Q: The target is a PemK/MazF family toxin from a type II toxin-antitoxin system of Betaproteobacteria: MYEAGSIVLIPFPFSDLSSSKRRPVLMLTTADARNDFIAMPLTSKPQPSPSLALTAGPLPEGGHLPLASWIKTDTAFSLSTTQVIKTLGRISEENRIYCVQQFCRYLRQGR

The starting binder is an antibody Fv: VH: EVQLQQSGPELVKPGASVKISCKASGYTFTEYFMNWVKQSHGKSLEWIGNIDALNGGTSYNQKFKGKATLTVDKSSTTAYMELRSLTSEDSAVYYCTRLGDWPDTLDYWGQGTTLTVSS VL: DIVMTQSHKFMSTSVGDRVSITCKASQDIVHKIAWYQQKPGQSPKLLIYSASNRHTGVPDRFTGSGSGTDFTFTISSVQAEDLAVYYCQQLDKDPLTFGGGTKLEIK

This is the structural model for those sequences.
């Protein structure tokens, strides 16, 4: 159902269940036994490095991105699949691995 | 084809209440928020509030708190807005409109319901 | 509340002309603006989202631009059927707020 590399919508702010706001996140992992996965946020505001730019339009492994976006590869957090509203599509395995590598590089630098 | 079909025009007396319906079709109703917008004669559009079609959670423009109550019926894929304690200032055209997933936008609109409050 | 200001309430143009309608936000909304067309007797219709993206089925002559606080909606070659009121709207913060509208008349 939820594959690693999927871009999914979650409520935002995460703690505000009355909010109509929804935001895309990248699933770095599939769900574990507790239905948790590791995610990176997307933003439509241009971002400096470390980030990965995504163009609007068809996604490599299916689906559609309606607005050009940047994956913030310096930020990762845990979410539950119960918070996922819908799937927009899926990025390439190559780009998923790139995001993981950028995050690990960022962490090694300690900055 | 996404369609939002609203109930017909209403002519009511001051002090009464009215309940306007918005029947949705062509999409999965519970995946989207429904919004309501007021358009007064000679005035711009005003956002009233929204409702989560999945769980019934609401958010209101402070101006309309106490005036409007939003509800949904998932089984009939219908959103409702009740306006209470009507005055002539409530005379307007009211729209239901769907909030798209992302990026946020009001992507489909009902045909509008004209409310006339006449003493 | 974020105030959306359309400086021109009324604009007159001719078929084939280029027309631009401006909208100013009272604070930075990045690109979180939509443009709607409301023809006489009809409900609003979404044309442009996120400042510059056309909604499905919207003709190429309709474009949008800008970011931050200053936004522009342009019709590159006006058609007779473009007689309408055009509204901008911010979707950055609740309450959602609309511009006052710009009525486009076609000579």
């Amino acid at each position: 159902m939820y594959e690693a590399g999927s871009i999914v919508l979650i409520p935002f702010p995460f703690s505000d269940l009355s909010s109509s706001k929804r935001r895309p996140v990248l699933m770095l992992t599939t769900a574990d036994a507790r239905n948790d996965f590791i995610a990176m946020p997307l933003t439509s505001k241009p971002q400096p490095s470390p980030s990965l730019a995504l163009t609007a339009g068809p996604l490599p492994e299916g689906g559609h991105l309606p607005l050009a976006s940047w994956i913030k590869t310096d930020t990762a957090f845990s979410l539950s699949t119960t918070q996922v509203i819908k799937t927009l599509g899926r990025i390439s395995e190559e780009n998923r691995i790139y995001c993981v590598q950028q995050f690990c590089r960022y962490l090694r630098q300690g900055r | 084809e996404v369609q939002l079909q609203q109930s017909g025009p209403e002519l009511v007396k001051p002090g009464a209440s009215v309940k306007i319906s918005c029947k949705a079709s062509g999409y999965t109703f519970t995946e989207y928020f429904m919004n309501w917008v007021k358009q007064s004669h000679g005035k711009s559009l005003e956002w009233i509030g929204n409702i989560d079609a999945l769980n019934g959670g609401t958010s209101y423009n402070q101006k309309f708190k106490g005036k409007a109550t939003l509800t949904v019926d998932k089984s009939s894929t219908t959103a409702y807005m009740e306006l209470r304690s009507l005055t002539s200032e409530d005379s307007a055209v009211y729209y239901c409109t769907r909030l798209g997933d992302w990026p946020d936008t009001l992507d489909y609109w009902g045909q509008g319901t004209t409310l006339t409050v006449s003493s | 509340d974020i105030v959306m200001t359309q400086s021109h309430k009324f604009m007159s143009t001719s078929v084939g002309d280029r027309v631009s309608i401006t909208c100013k936000a009272s604070q930075d909304i990045v690109h979180k603006i939509a443009w709607y067309q409301q023809k006489p007797g009809q409900s609003p219709k979404l044309l442009i989202y996120s400042a510059s993206n056309r909604h499905t089925g919207v003709p190429d002559r309709f474009t949008g631009s800008g970011s931050g606080t200053d936004f522009t909606f342009t019709i590159s070659s006006v058609q007779a059927e473009d007689l309408a009121v055009y509204y901008c709207q911010q979707l950055d913060k609740d309450p959602l707020t609309f511009g006052g509208g710009t009525k486009l008349e076609i000579k």

How does it sit on the target?

A: All structures and outcomes here are predictions from modeled complexes, not measurements. Numbering is sequential along each chain; HC and LC mark the binder's heavy and light chains, and unmarked residues are the target's.

In the third heavy-chain loop, HC W102 rests on a hydrophobic patch of L9, P24, L65, P66 and L67. Nearby, HC D101 forms salt bridges with R22 and K86, and HC D104 with K21. The light chain adds hydrogen bonds to S44 and P66.

Q: The first step changes P to L at HC position 103, Y to W at LC 49 and L to N at LC 91. Is binding likely to be reinforced?

A: HC P103 lies against P66 and L67, LC Y49 hydrogen-bonds to P66's backbone, and LC L91 grazes K21. Binding is likely undermined severely, and no reliable pose emerges. Disturbing both chains' fit around P66 may be responsible.

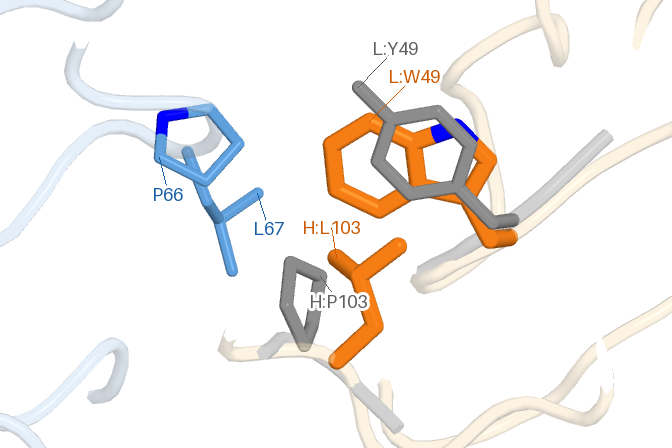
HC P103 to L and LC Y49 to W beside P66 and L67, with old side chains gray, new ones orange and target residues blue. In every panel, a dashed line is a polar contact in that particular model; the text goes by what most predictions agree on, which may be fewer bonds.

Q: Rate W to T at HC 102, H to L at LC 31 and N to Y at LC 53.

A: HC W102 covers the hydrophobic patch, LC H31 hydrogen-bonds to S44, and LC N53 skims P66 and L67. Very harmful, most likely. The new contacts are uncertain, but threonine probably cannot cover what tryptophan's broad ring does.

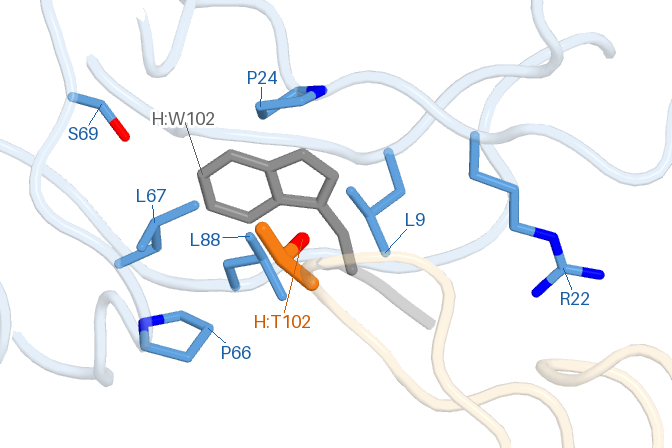
HC W102 to T near L9, P24, P66 and L67.

Q: Does P to S at HC 103, with Y to R at LC 49, help or harm?

A: Both original residues meet P66. The pair is predicted to harm binding greatly, leaving the placement unresolved. This stretch may need the particular shapes of the original rings.

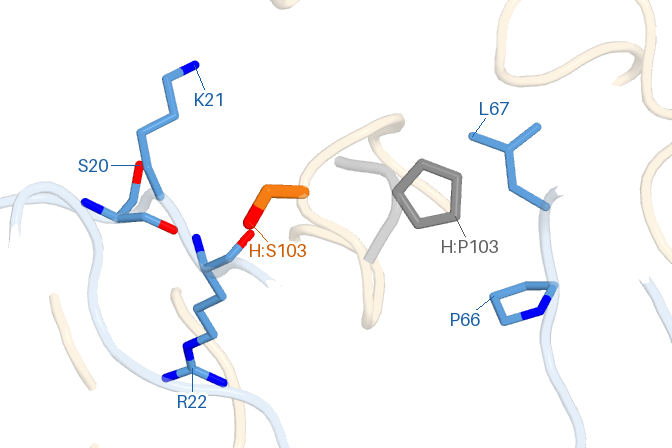
HC P103 to S near P66 and L67, overlaid on the earlier pose.

Q: Classify the effect of D to N at HC 101, W to H at HC 102 and L to F at LC 96.

A: HC D101 pairs with R22 and K86, HC W102 occupies the patch, and LC L96 has no consistent contact. Predicted binding is decreased, with no dependable pose. The smaller, more polar ring probably covers the patch less well.

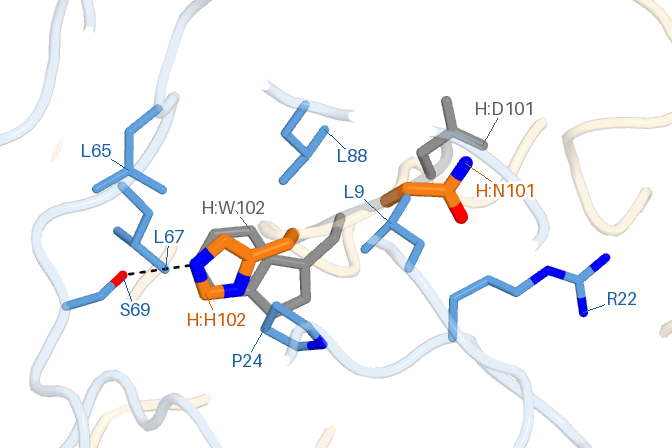
HC W102 to H and HC D101 to N near L9, R22 and P24.

Q: Would L to I at HC 99 and Y to W at LC 49 reinforce the interaction?

A: HC L99 just reaches S20, while LC Y49 bonds to P66. No, it is likely much undermined. The geometry is unclear, though tryptophan lacks the hydroxyl that presumably makes that bond.

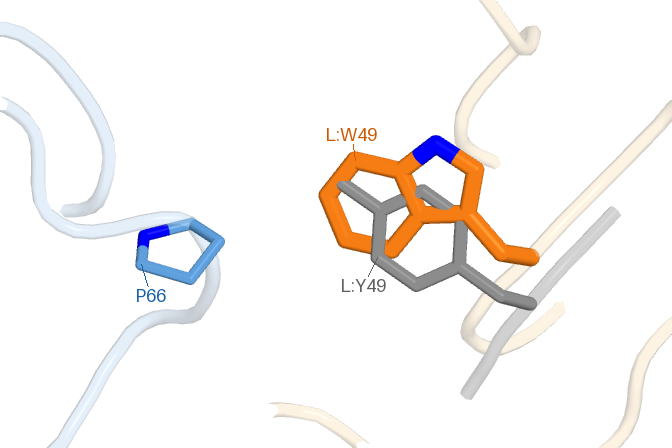
LC Y49 to W beside P66.

Q: How do H to N at LC 31 and L to Q at LC 91 rate?

A: LC H31 both leans on and bonds to S44; LC L91 brushes K21. Harmful, most likely. No clear pose results, but asparagine may not reproduce histidine's fit.

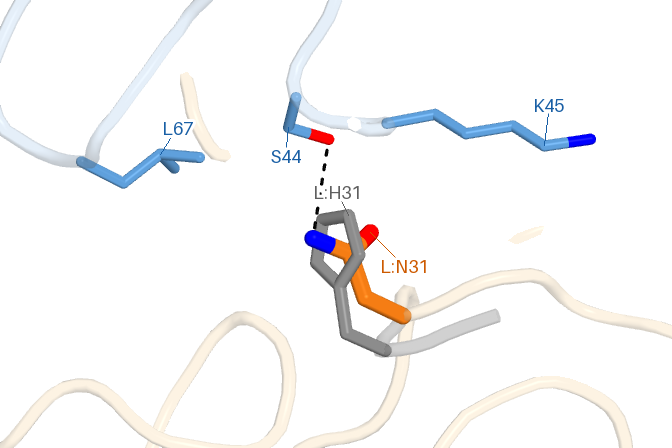
LC H31 to N near S44, K45 and L67.

Q: Tell me plainly whether Y to F at LC 49, with L to W at LC 91, helps or harms.

A: These positions supply the P66 hydrogen bond and a faint K21 contact. It harms badly, by prediction, and the contacts cannot be placed. The missing hydroxyl or the added bulk could explain it. The starting design remains the baseline.

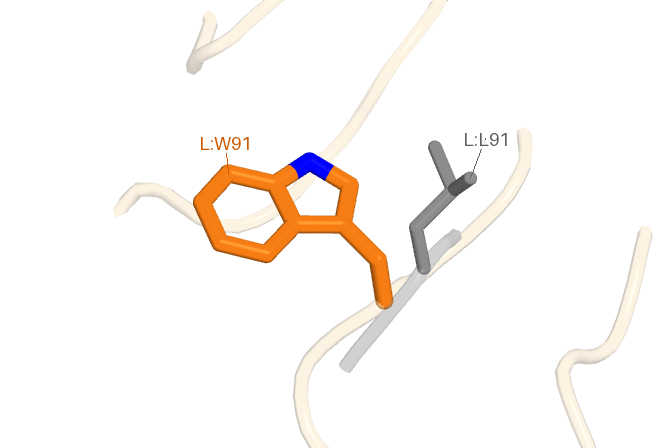
LC L91 to W, with no target residue close enough to draw.

Q: Classify F to Y at HC 33, D to G at HC 101 and V to D at LC 30.

A: HC F33 touches S19 and S20, HC D101 has its salt bridges and meets L9, and LC V30 has no regular partner. Predicted binding is increased, and all three substitutions enter the baseline.

HC Y33 now lies against K21 and R22, HC G101 only grazes L9 and R22, and LC D30 forms a salt bridge with K45. Elsewhere, HC D52 pairs with R22, HC E31 meets K86 and LC D94 meets S19. These gains may outweigh the lost bridges, though no substitution can be credited alone.

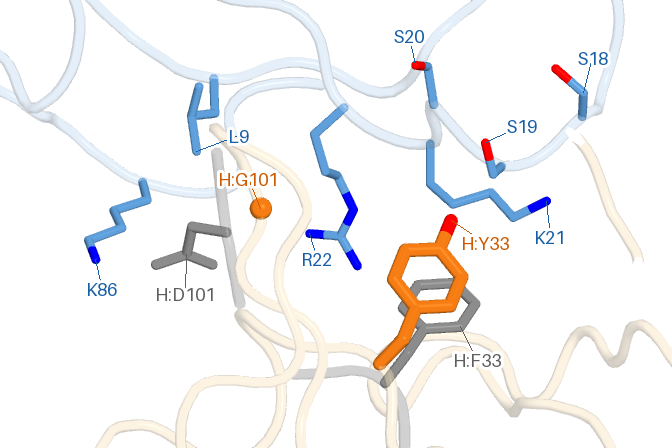
HC F33 to Y and HC D101 to G near L9, K21, R22 and K86.

Q: Is binding reinforced by G to L at HC 101, W to Y at HC 102 and D to V at LC 30?

A: HC G101 touches little, HC W102 sits on the patch, and LC D30 pairs with K45. No, it is likely left about as is, and the baseline stands. HC L101 reaches L9 and K86, while HC Y102 covers much of the patch and hydrogen-bonds to S69. LC V30 touches K45 without a salt bridge, so gains and losses may cancel.

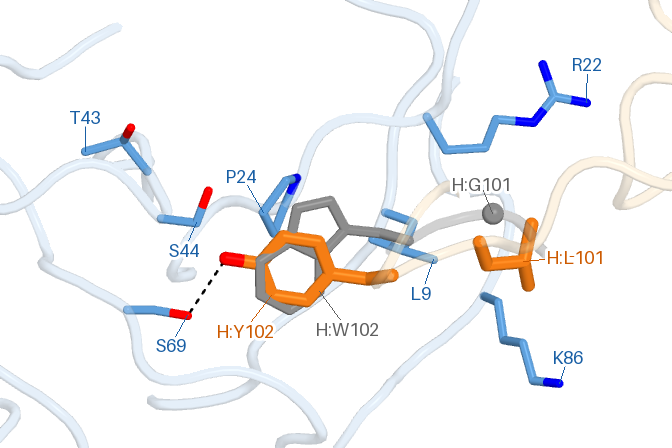
HC W102 to Y and HC G101 to L near L9, P24, S69 and K86.

Q: Rate Y to F at HC 33, D to V at LC 30 and H to A at LC 55.

A: HC Y33 contacts K21 and R22, LC D30 holds K45, and LC H55 has no lasting contact. Harmful, most likely. HC F33 meets S20 and R22, and neither new LC residue steadily engages the target. Losing the hydroxyl or the charge pair plausibly matters.

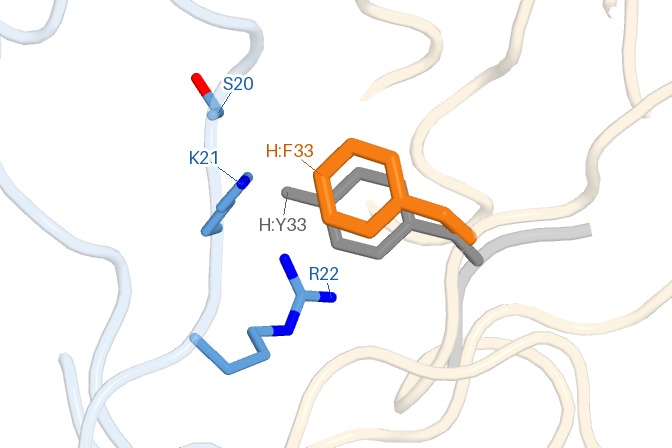
HC Y33 to F beside S20, K21 and R22.

Q: Do E to Y at HC 31, W to N at HC 102 and H to L at LC 31 help or harm?

A: HC E31 bonds through its backbone to R22 and touches I85 and K86; the others hold the patch and S44. The substitutions are expected to harm greatly. No trustworthy pose appears, perhaps because several anchors change together.

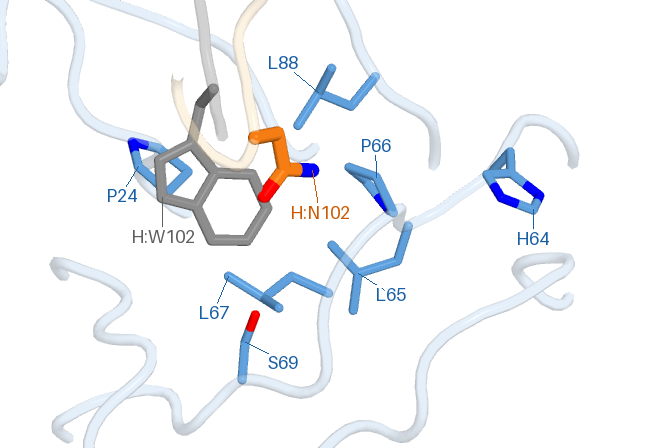
HC W102 to N near P24, L65, P66 and L67, overlaid on the earlier pose.

Q: Classify E to A at HC 31, D to E at HC 104 and S to N at LC 50.

A: HC E31 meets R22, I85 and K86, HC D104 hydrogen-bonds to S20's backbone, and LC S50 touches L67. Computed binding is sharply decreased. With no settled pose, the contacts cannot say why.

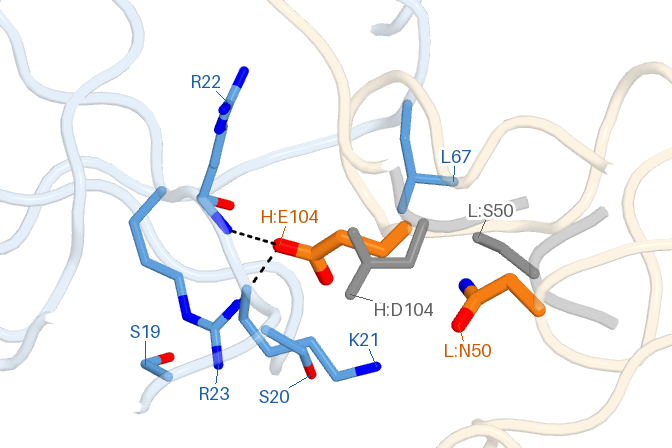
HC D104 to E and LC S50 to N near S20, K21 and L67.

Q: Are G to L at HC 101 and N to Y at LC 53 likely to reinforce binding?

A: HC G101 skims L9 and R22, and LC N53 skims P66 and L67. Yes, it is likely reinforced, and both join the baseline.

HC L101 rests against L9 and K86. LC Y53 lies on A56 and L67 and hydrogen-bonds to A68's backbone, while LC Y49 settles against P66. HC D52 loses its bridge, and HC E31 and LC D30 lose packing on their lysines while pairing with them by charge. The larger side chains probably fill underused space.

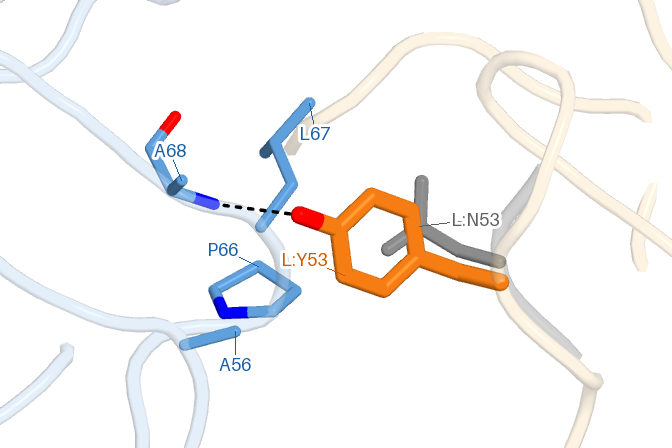
LC N53 to Y beside A56, P66, L67 and A68.

Q: Rate Y to L at HC 33, P to M at HC 103 and H to Q at LC 31.

A: HC Y33 leans on R22, HC P103 on P66 and L67, and LC H31 bonds to S44. Very harmful, most likely. The arrangement is uncertain, but trading three rings for flexible side chains may loosen the fit.

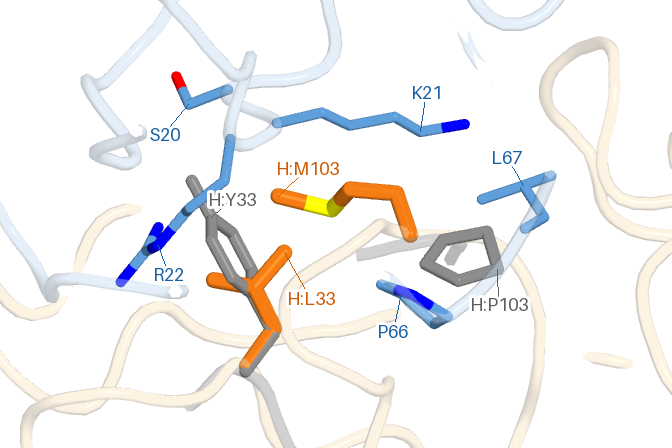
HC P103 to M and HC Y33 to L near R22, P66 and L67, overlaid on the earlier pose.

Q: Does E to R at HC 31, with S to N at LC 50, help or harm?

A: HC E31 bonds to R22 and pairs with K86, while LC S50 now only brushes L67. It is predicted to harm. HC R31 keeps the backbone bond but not the salt bridge, and LC N50 presses on L67. LC H31 also loses S44, and HC W102 loses L65. Losing the acid near K86 or crowding L67 may shift the fit.

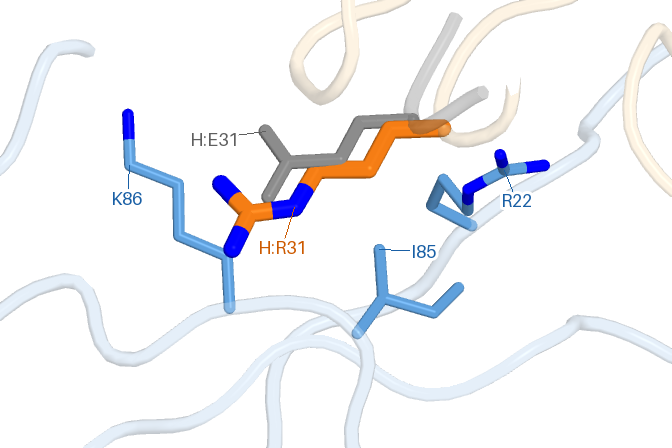
HC E31 to R near R22, I85 and K86.

Q: Classify Y to K at HC 33, L to I at HC 101 and D to Y at HC 104.

A: HC Y33 meets R22, HC L101 meets L9 and K86, and HC D104 grazes K21. Predicted binding is greatly decreased. HC K33 puts positive charge beside R22, HC I101 touches L9 and R22, and HC Y104 bonds to S20 and rests on K21. Despite some gains elsewhere, HC E31 loses its salt bridge and HC W102 leaves L9 and L65. Repulsion and poorer coverage of the patch are plausible causes.

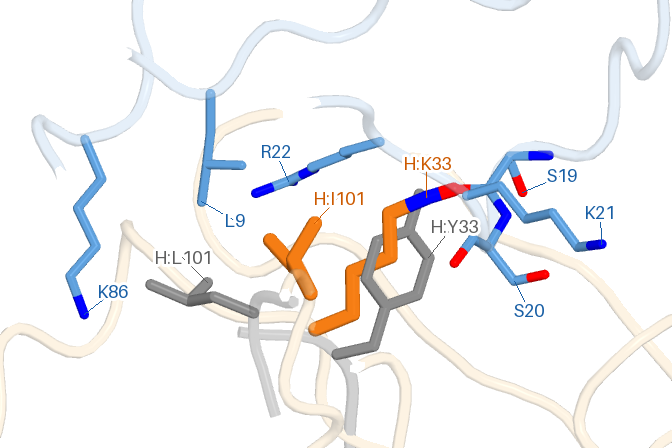
HC Y33 to K and HC L101 to I near L9, R22 and K86.

Q: Which design is best overall?

A: The one carrying HC Y33, HC L101, LC D30 and LC Y53. It is predicted to bind far better than the start, with moderate confidence in its modeled interface. Its sequence is: VH: EVQLQQSGPELVKPGASVKISCKASGYTFTEYYMNWVKQSHGKSLEWIGNIDALNGGTSYNQKFKGKATLTVDKSSTTAYMELRSLTSEDSAVYYCTRLGLWPDTLDYWGQGTTLTVSS VL: DIVMTQSHKFMSTSVGDRVSITCKASQDIDHKIAWYQQKPGQSPKLLIYSASYRHTGVPDRFTGSGSGTDFTFTISSVQAEDLAVYYCQQLDKDPLTFGGGTKLEIK

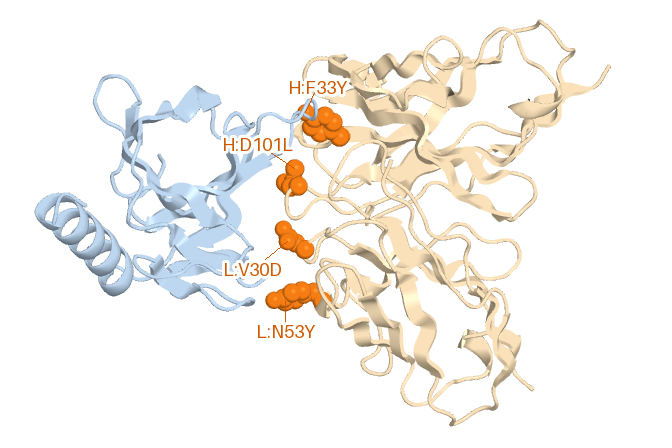
The whole final complex, with the target pale blue, the binder pale orange and side chains that differ from the start as orange spheres.

Q: What does this target want from a binder?

A: The predictions favor a large aromatic at HC 102 on the hydrophobic patch, tryptophan or possibly tyrosine, flanked by HC L101 and HC P103. They favor tyrosines at LC 49 and LC 53 to bond with the backbone of P66 and A68, and histidine at LC 31 for S44. The basic rim appears to suit acids at HC 31 and LC 30, facing K86 and K45, and tyrosine at HC 33 against R22.

They argue against smaller polar residues at HC 102, replacing HC P103 or LC Y49, and positive charge beside R22 or K86. Because the substitutions come in groups, each preference remains an inference.